The starting design was an 87-residue minibinder that lay against its target, a DUF523 domain-containing protein from a Planctomycetaceae bacterium, using two helices.

Target sequence: MTETVRIAISSCLLGERVRYDGESKLQSWLVDCGEVVWVPVCPEVEIGMSIPREAIQIEESYDGIKLFGVESRQDWTEQMNDFTRQRVLQLQAADIAGYVFKARSPSCGIGDVPLMGALGQSVVGKTNGRFCDVLMEMWPELPIVNEVMMLDAKQRAEFLQRVQQNTVP

Starting design: HLSPGERAGAREKRRLIDITFPDFANILRELASLIKKGEATQEQKEDFEYVLDLAANLASRTGLADDFEAVLREIGFYDPAFQKALQ

The predicted pose of the binder on its target:
């Protein structure tokens, strides 16, 4: 019996207009993935951010890495961390077998998010998006990829193979 | 006479104009210089596009569109050679 796989994905990659600027990033490779149930997640909207909204950024601070609204200076760090811990448990209970993250997103980036210096005055490094970081800590065995890697047919096939191996009938 | 909430809002707007947007503009200037010289890494080109989006979003939301356009003209953003180098 063949089981349909469930893969979480950053909502904008499915064409949902949930980005901070009100746009989407619909991906052409979606039609090449076979039988997948895509489970959309937008951490920023799910914790209550509006559409459209101010940009957020990740900043180096004296007491750690923080997620700030660029205009308001609202500190979203702990609210995002708390949401992520609960959301990961939900995704585990939904038998999610993999996750496709939006590259460079302050919530979802996989090691590719610019780390800003104090008050955003410089780019001082790269880090994980806050949702991605907590998810990777809680669920290190989950296959993850970003949409840029999914554009490459070989990397896409390798990810889908890992997802299939993670699925239990 | 401004209320306490209106004074706080005026201070926030002054910070965005006097500090936050200029900091983004300086990052754009530095990265654009590297891009023009053919010395930017792929990561630095991606950083440029990332900060460009931050600056554009801030400018559109805070009335700094003319200032942002001036920065784009200053760095040569619209030059075909620059666009090719950014790819």
């Amino acid at each position: 019996m063949t089981e349909t796989v469930r893969i979480a994905i950053s909502s904008c990659l499915l064409g949902e207009r949930v980005r901070y600027d009100g746009e989407s990033k619909l991906q052409s490779w979606l039609v090449d993935c076979g039988e997948v149930v895509w489970v959309p997640v937008c951490p920023e909207v799910e914790i209550g951010m509006s559409i459209p909204r101010e940009a957020i950024q990740i900043e180096e601070s004296y007491d750690g890495i923080k997620l700030f609204g660029v205009e308001s200076r609202q500190d979203w760090t702990e609210q995002m961390n708390d949401f992520t811990r609960q959301r990961v448990l939900q995704l585990q209970a939904a038998d999610i077998a993999g996750y496709v993250f939006k590259a460079r997103s302050p919530s979802c980036g996989i090691g590719d998010v610019p780390l800003m210096g104090a008050l955003g005055q410089s780019v001082v490094g790269k880090t994980n998006g806050r949702f991605c970081d907590v998810l990777m800590e809680m669920w290190p065995e989950l296959p993850i990829v970003n949409e840029v890697m999914m554009l490459d047919a070989k990397q896409r096939a390798e990810f889908l193979q890992r997802v299939q191996q993670n699925t239990v009938p | 006479h401004l209320s306490p909430g209106e004074r706080a809002g005026a201070r926030e707007k002054r910070r965005l104009i006097d500090i936050t947007f200029p900091d983004f503009a300086n990052i754009l200037r530095e990265l654009a210089s590297l891009i023009k010289k053919g010395e930017a890494t792929q990561e630095q080109k991606e950083d440029f596009e990332y900060v460009l989006d931050l600056a554009a979003n801030l400018a559109s939301r805070t009335g700094l569109a003319d200032d942002f356009e001036a920065v784009l003209r200053e760095i040569g953003f619209y030059d075909p050679a620059f666009q090719k180098a950014l790819q």

None of these binders was made or assayed; all structures and binding effects were computed.

On helix 1, binder D23, F24 and I27 rested against target V70, Q121 and S122. Helix 2 did more: binder E43 and D47 formed salt bridges with target K126, Y50 lay on target P114, and N57, L58, R61 and T62 met the target loops around A55 and E71. Each mutant was compared with the reference, the best design up to that point.

The first edit, E30G, replaced a helix 1 glutamate that had no steady contact with the target. With this edit, predicted binding went down sharply, and the mutant could not be placed reliably on the target. Contacts did not explain this, although glycine favors helices poorly and may have loosened helix 1.

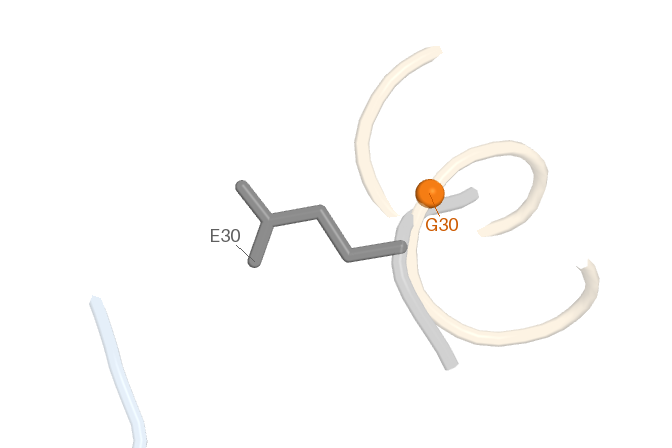
E30G overlaid on the earlier pose, with the old side chain gray and the new one orange; target residues, blue in these close-ups, are too distant to appear here. Dashes in these pictures mark polar contacts in a single prediction; the discussion ignores those that don't recur across predictions.

D53N changed a helix 2 aspartate that only grazed target Y20. The edit was expected to weaken the complex greatly, leaving no dependable binding mode. So faint a contact hardly accounted for that; the negative charge may have mattered.

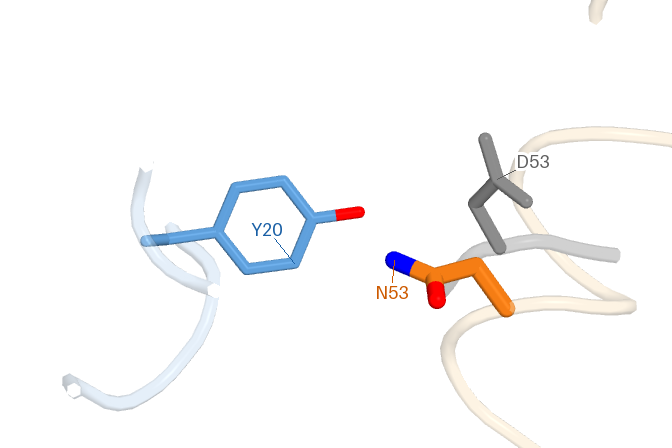
D53N overlaid on the earlier pose, with target Y20.

E43K reversed the charge of a binder residue that leaned on target K126 and formed a salt bridge with it. Set against the reference, the mutant was far inferior in predicted binding, and its position on the target was uncertain. An attraction had probably become a repulsion between lysines.

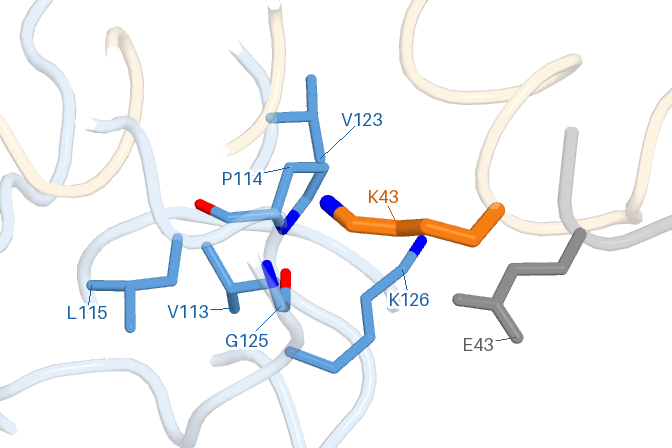
E43K overlaid on the earlier pose, with target K126 and neighbors including P114 and V123.

F24Y added a hydroxyl to the binder ring that sat on target V70. Predicted binding rose substantially, and this mutant became the reference. Y24 kept V70, reached target G120 and hydrogen-bonded to target Q57. Elsewhere, binder L16 met target L119, binder T20 hydrogen-bonded to the L119 backbone, and binder Y50 gained target V113, while binder I27 left target Q121. The hydroxyl likely gave the ring a polar anchor that seated helix 1 better.

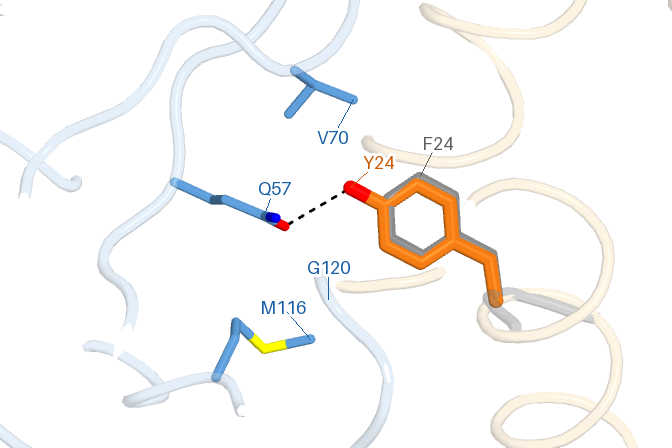
F24Y with target Q57, V70, M116 and G120.

Y50H, made with Y24 now in place, altered the binder tyrosine that covered target P106, V113 and P114. It was expected to leave a much weaker complex, and no trustworthy pose emerged. Prolines stack well against aromatic faces, and the smaller, more polar histidine probably covered this nonpolar patch poorly.

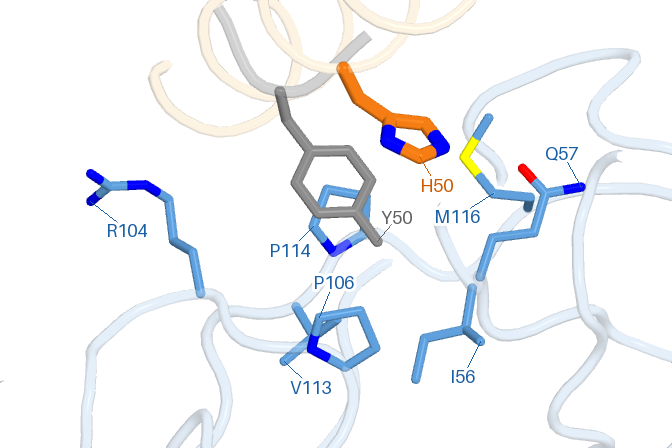
Y50H overlaid on the earlier pose, with target residues including P106, V113 and P114.

L58A trimmed the binder leucine that nestled against target V70 and E71. Beside the reference, its modelled binding was far poorer, with no settled placement. A methyl group presumably could not span the distance to that loop.

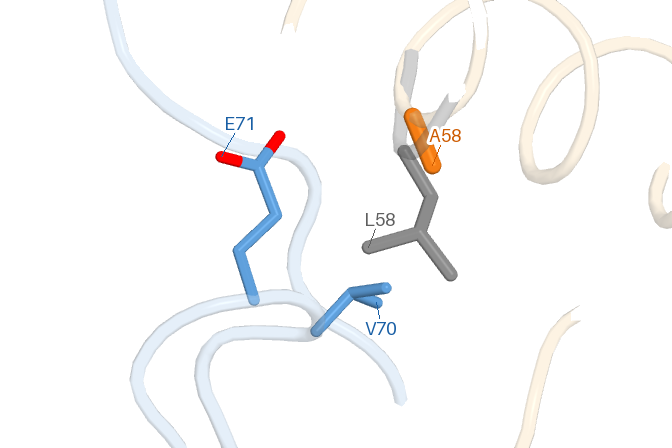
L58A with target V70 and E71.

D47T replaced the binder aspartate paired with target K126. When it was made, predicted binding fell steeply and the docking became unreliable. Neutral threonine cannot form a salt bridge, which suggested that E43 alone was not enough to hold the lysine.

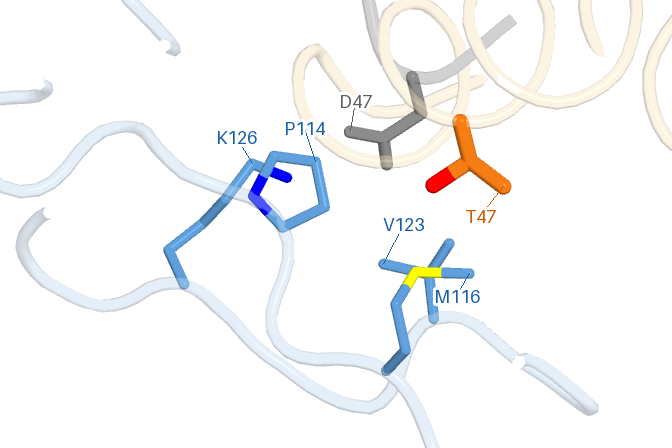
D47T overlaid on the earlier pose, with target P114, M116, V123 and K126.

Y50L put an aliphatic side chain in place of the binder ring on target P106, V113 and P114. This edit was expected to weaken the complex severely, and the model found no convincing arrangement. Taken with histidine, it suggested that neither a small ring nor hydrophobicity sufficed: the site seemed to need tyrosine's broad face, and perhaps its hydroxyl.

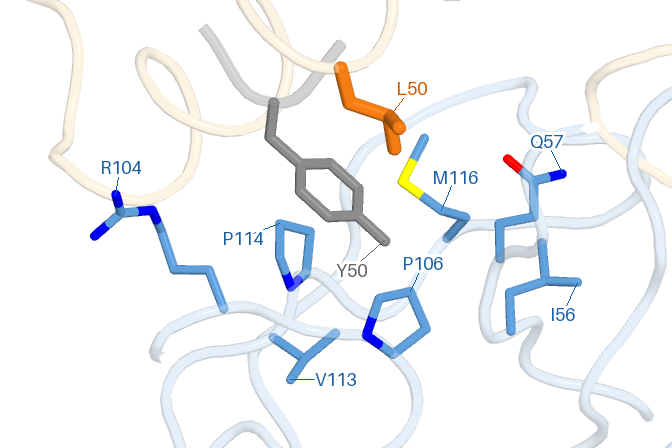
Y50L overlaid on the earlier pose, with target residues including P106, V113 and P114.

R61F exchanged the binder arginine that lay along target R53 and E54 and formed a salt bridge with target E71. Against the reference, predicted binding proved far inferior. F61 still touched R53 and E54, but the salt bridge was gone. Binder L54 picked up target Q57, and binder Y24 lost target V70. Packing alone apparently could not replace arginine's pairing with E71.

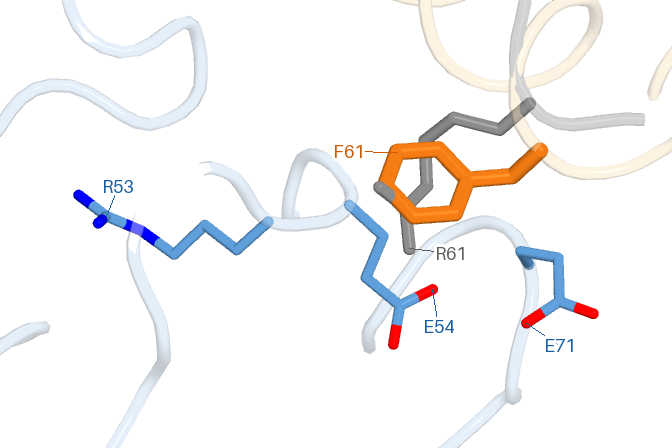
R61F with target R53, E54 and E71.

L58V put a shorter, branched side chain where the binder leucine met target V70 and E71. Predicted binding went down, plainly but not drastically. V58 only brushed those residues. Binder I27 gained target Q121 and binder R61 packed against E71, but binder T20 lost its hydrogen bond, Y24 lost target V70 and Y50 lost target V113. With the alanine result, this pointed to reach: the shorter the side chain, the greater the cost.

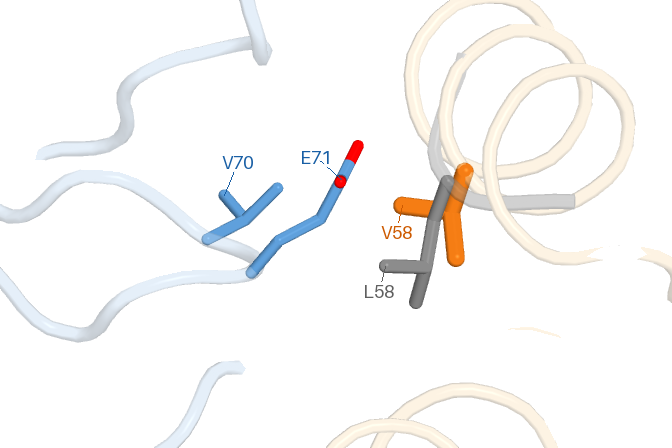
L58V with target V70 and E71.

K13Y changed a helix 1 lysine at the fringe of target E71 and S72. A much weaker complex was expected, and the mutant had no well-defined pose. The slight original contact left the cause unclear; a bulky ring or the loss of positive charge near E71 could have contributed.

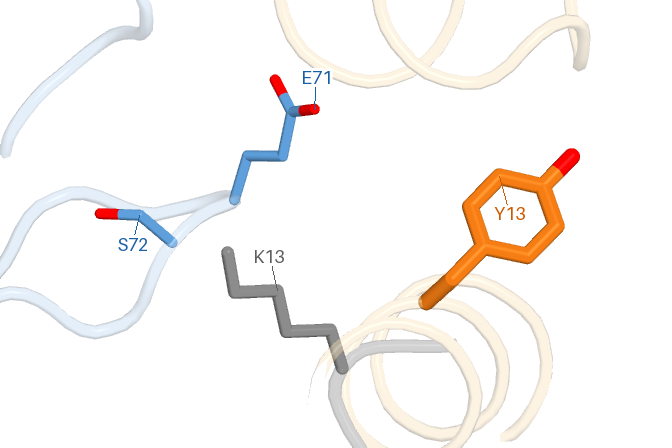
K13Y overlaid on the earlier pose, with target E71 and S72.

E43D shortened the binder glutamate that packed and paired with target K126, keeping its charge. In comparison with the reference, its computed binding was far worse. D43 scarcely reached K126, binder Y50 lost target V113, and binder N57 lost target Y20. Together with E43K, this implied that the position needed both a negative charge and the length to deliver it.

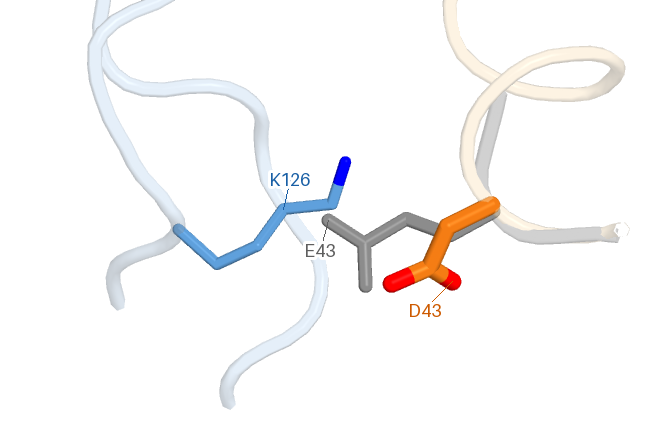
E43D with target K126.

R61K kept the positive charge of the binder residue that rested on target R53 and E54 and paired with E71. With this edit, predicted binding dropped heavily, and no credible pose remained. Since phenylalanine had also fared badly, the site probably depended on arginine's guanidinium group, which combines a flat packing surface with charge and long reach.

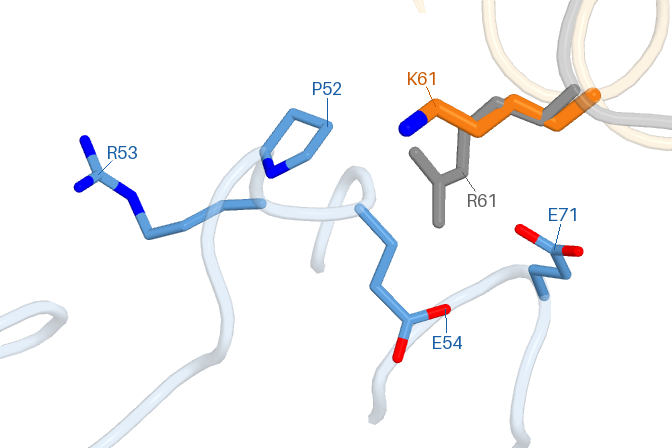
R61K overlaid on the earlier pose, with target P52, R53, E54 and E71.

D23N neutralized the binder aspartate lying against target Q121. It was expected to strengthen the complex clearly, and the mutant, now F24Y/D23N, became the reference. N23 kept Q121, added target G120 and hydrogen-bonded to the backbone of target L119. Binder I19 also met L119, while binder T20 gave up its hydrogen bond there. Unlike aspartate, asparagine can donate a hydrogen bond to a backbone carbonyl, which likely suited this uncharged loop.

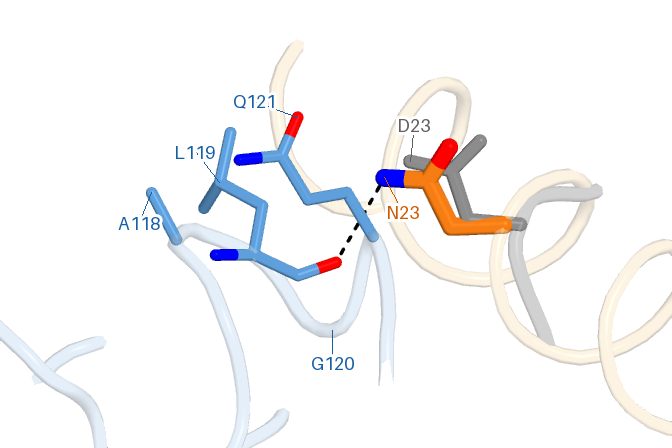
D23N with target A118, L119, G120 and Q121.

T62N replaced the binder threonine that touched target E71. Its predicted binding was about the same as that of the reference, so the edit was not kept. N62 hydrogen-bonded to E71, binder R61 packed against E71, and binder I27 gained target V123. However, binder N57 lost target E54 and its hydrogen bonds to the backbone of target R53 and A55. The gains and losses seemingly cancelled.

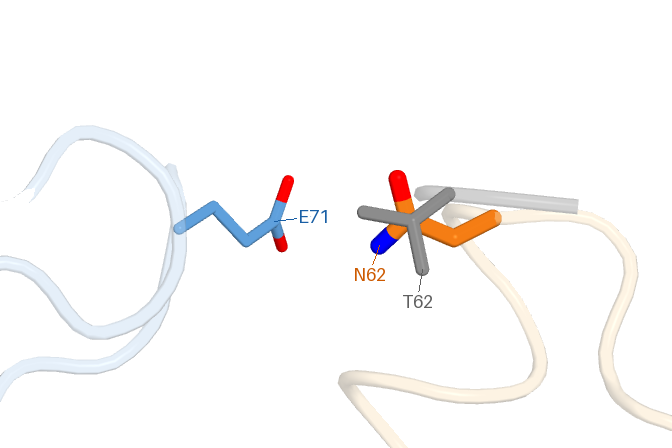
T62N with target E71.

The best design overall was F24Y/D23N, predicted to bind far better than the start and with a confidently modelled interface.

Final design: HLSPGERAGAREKRRLIDITFPNYANILRELASLIKKGEATQEQKEDFEYVLDLAANLASRTGLADDFEAVLREIGFYDPAFQKALQ

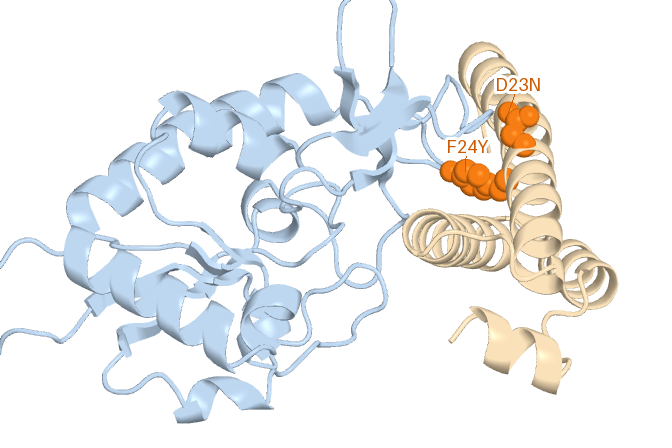
The final complex, with the target pale blue, the binder pale orange and the edited side chains N23 and Y24 as orange spheres.

For this target, the predictions favored a binder whose helix 1 offered polar partners to the target: tyrosine at 24 for Q57 and V70, and asparagine at 23 for the L119 backbone, with binder L16, I19 and T20 packed around L119. On helix 2, they favored glutamate at 43 and aspartate at 47 for target K126, tyrosine at 50 over target P114, leucine at 58 against target V70 and E71, and arginine at 61 for target E71. Binder E46, paired with target R104, and binder N57, bonded to the target backbone, also belonged to the final interface but were never varied. Position 62 accepted either threonine or asparagine.

The predictions argued against shortening the side chains at 43 and 58, removing the negative charge at 43 or 47, and replacing Y50 or R61, even with something similar. They also warned against treating peripheral residues as free to change: edits at binder K13, E30 and D53 were all costly, although those residues made little or no contact with the target.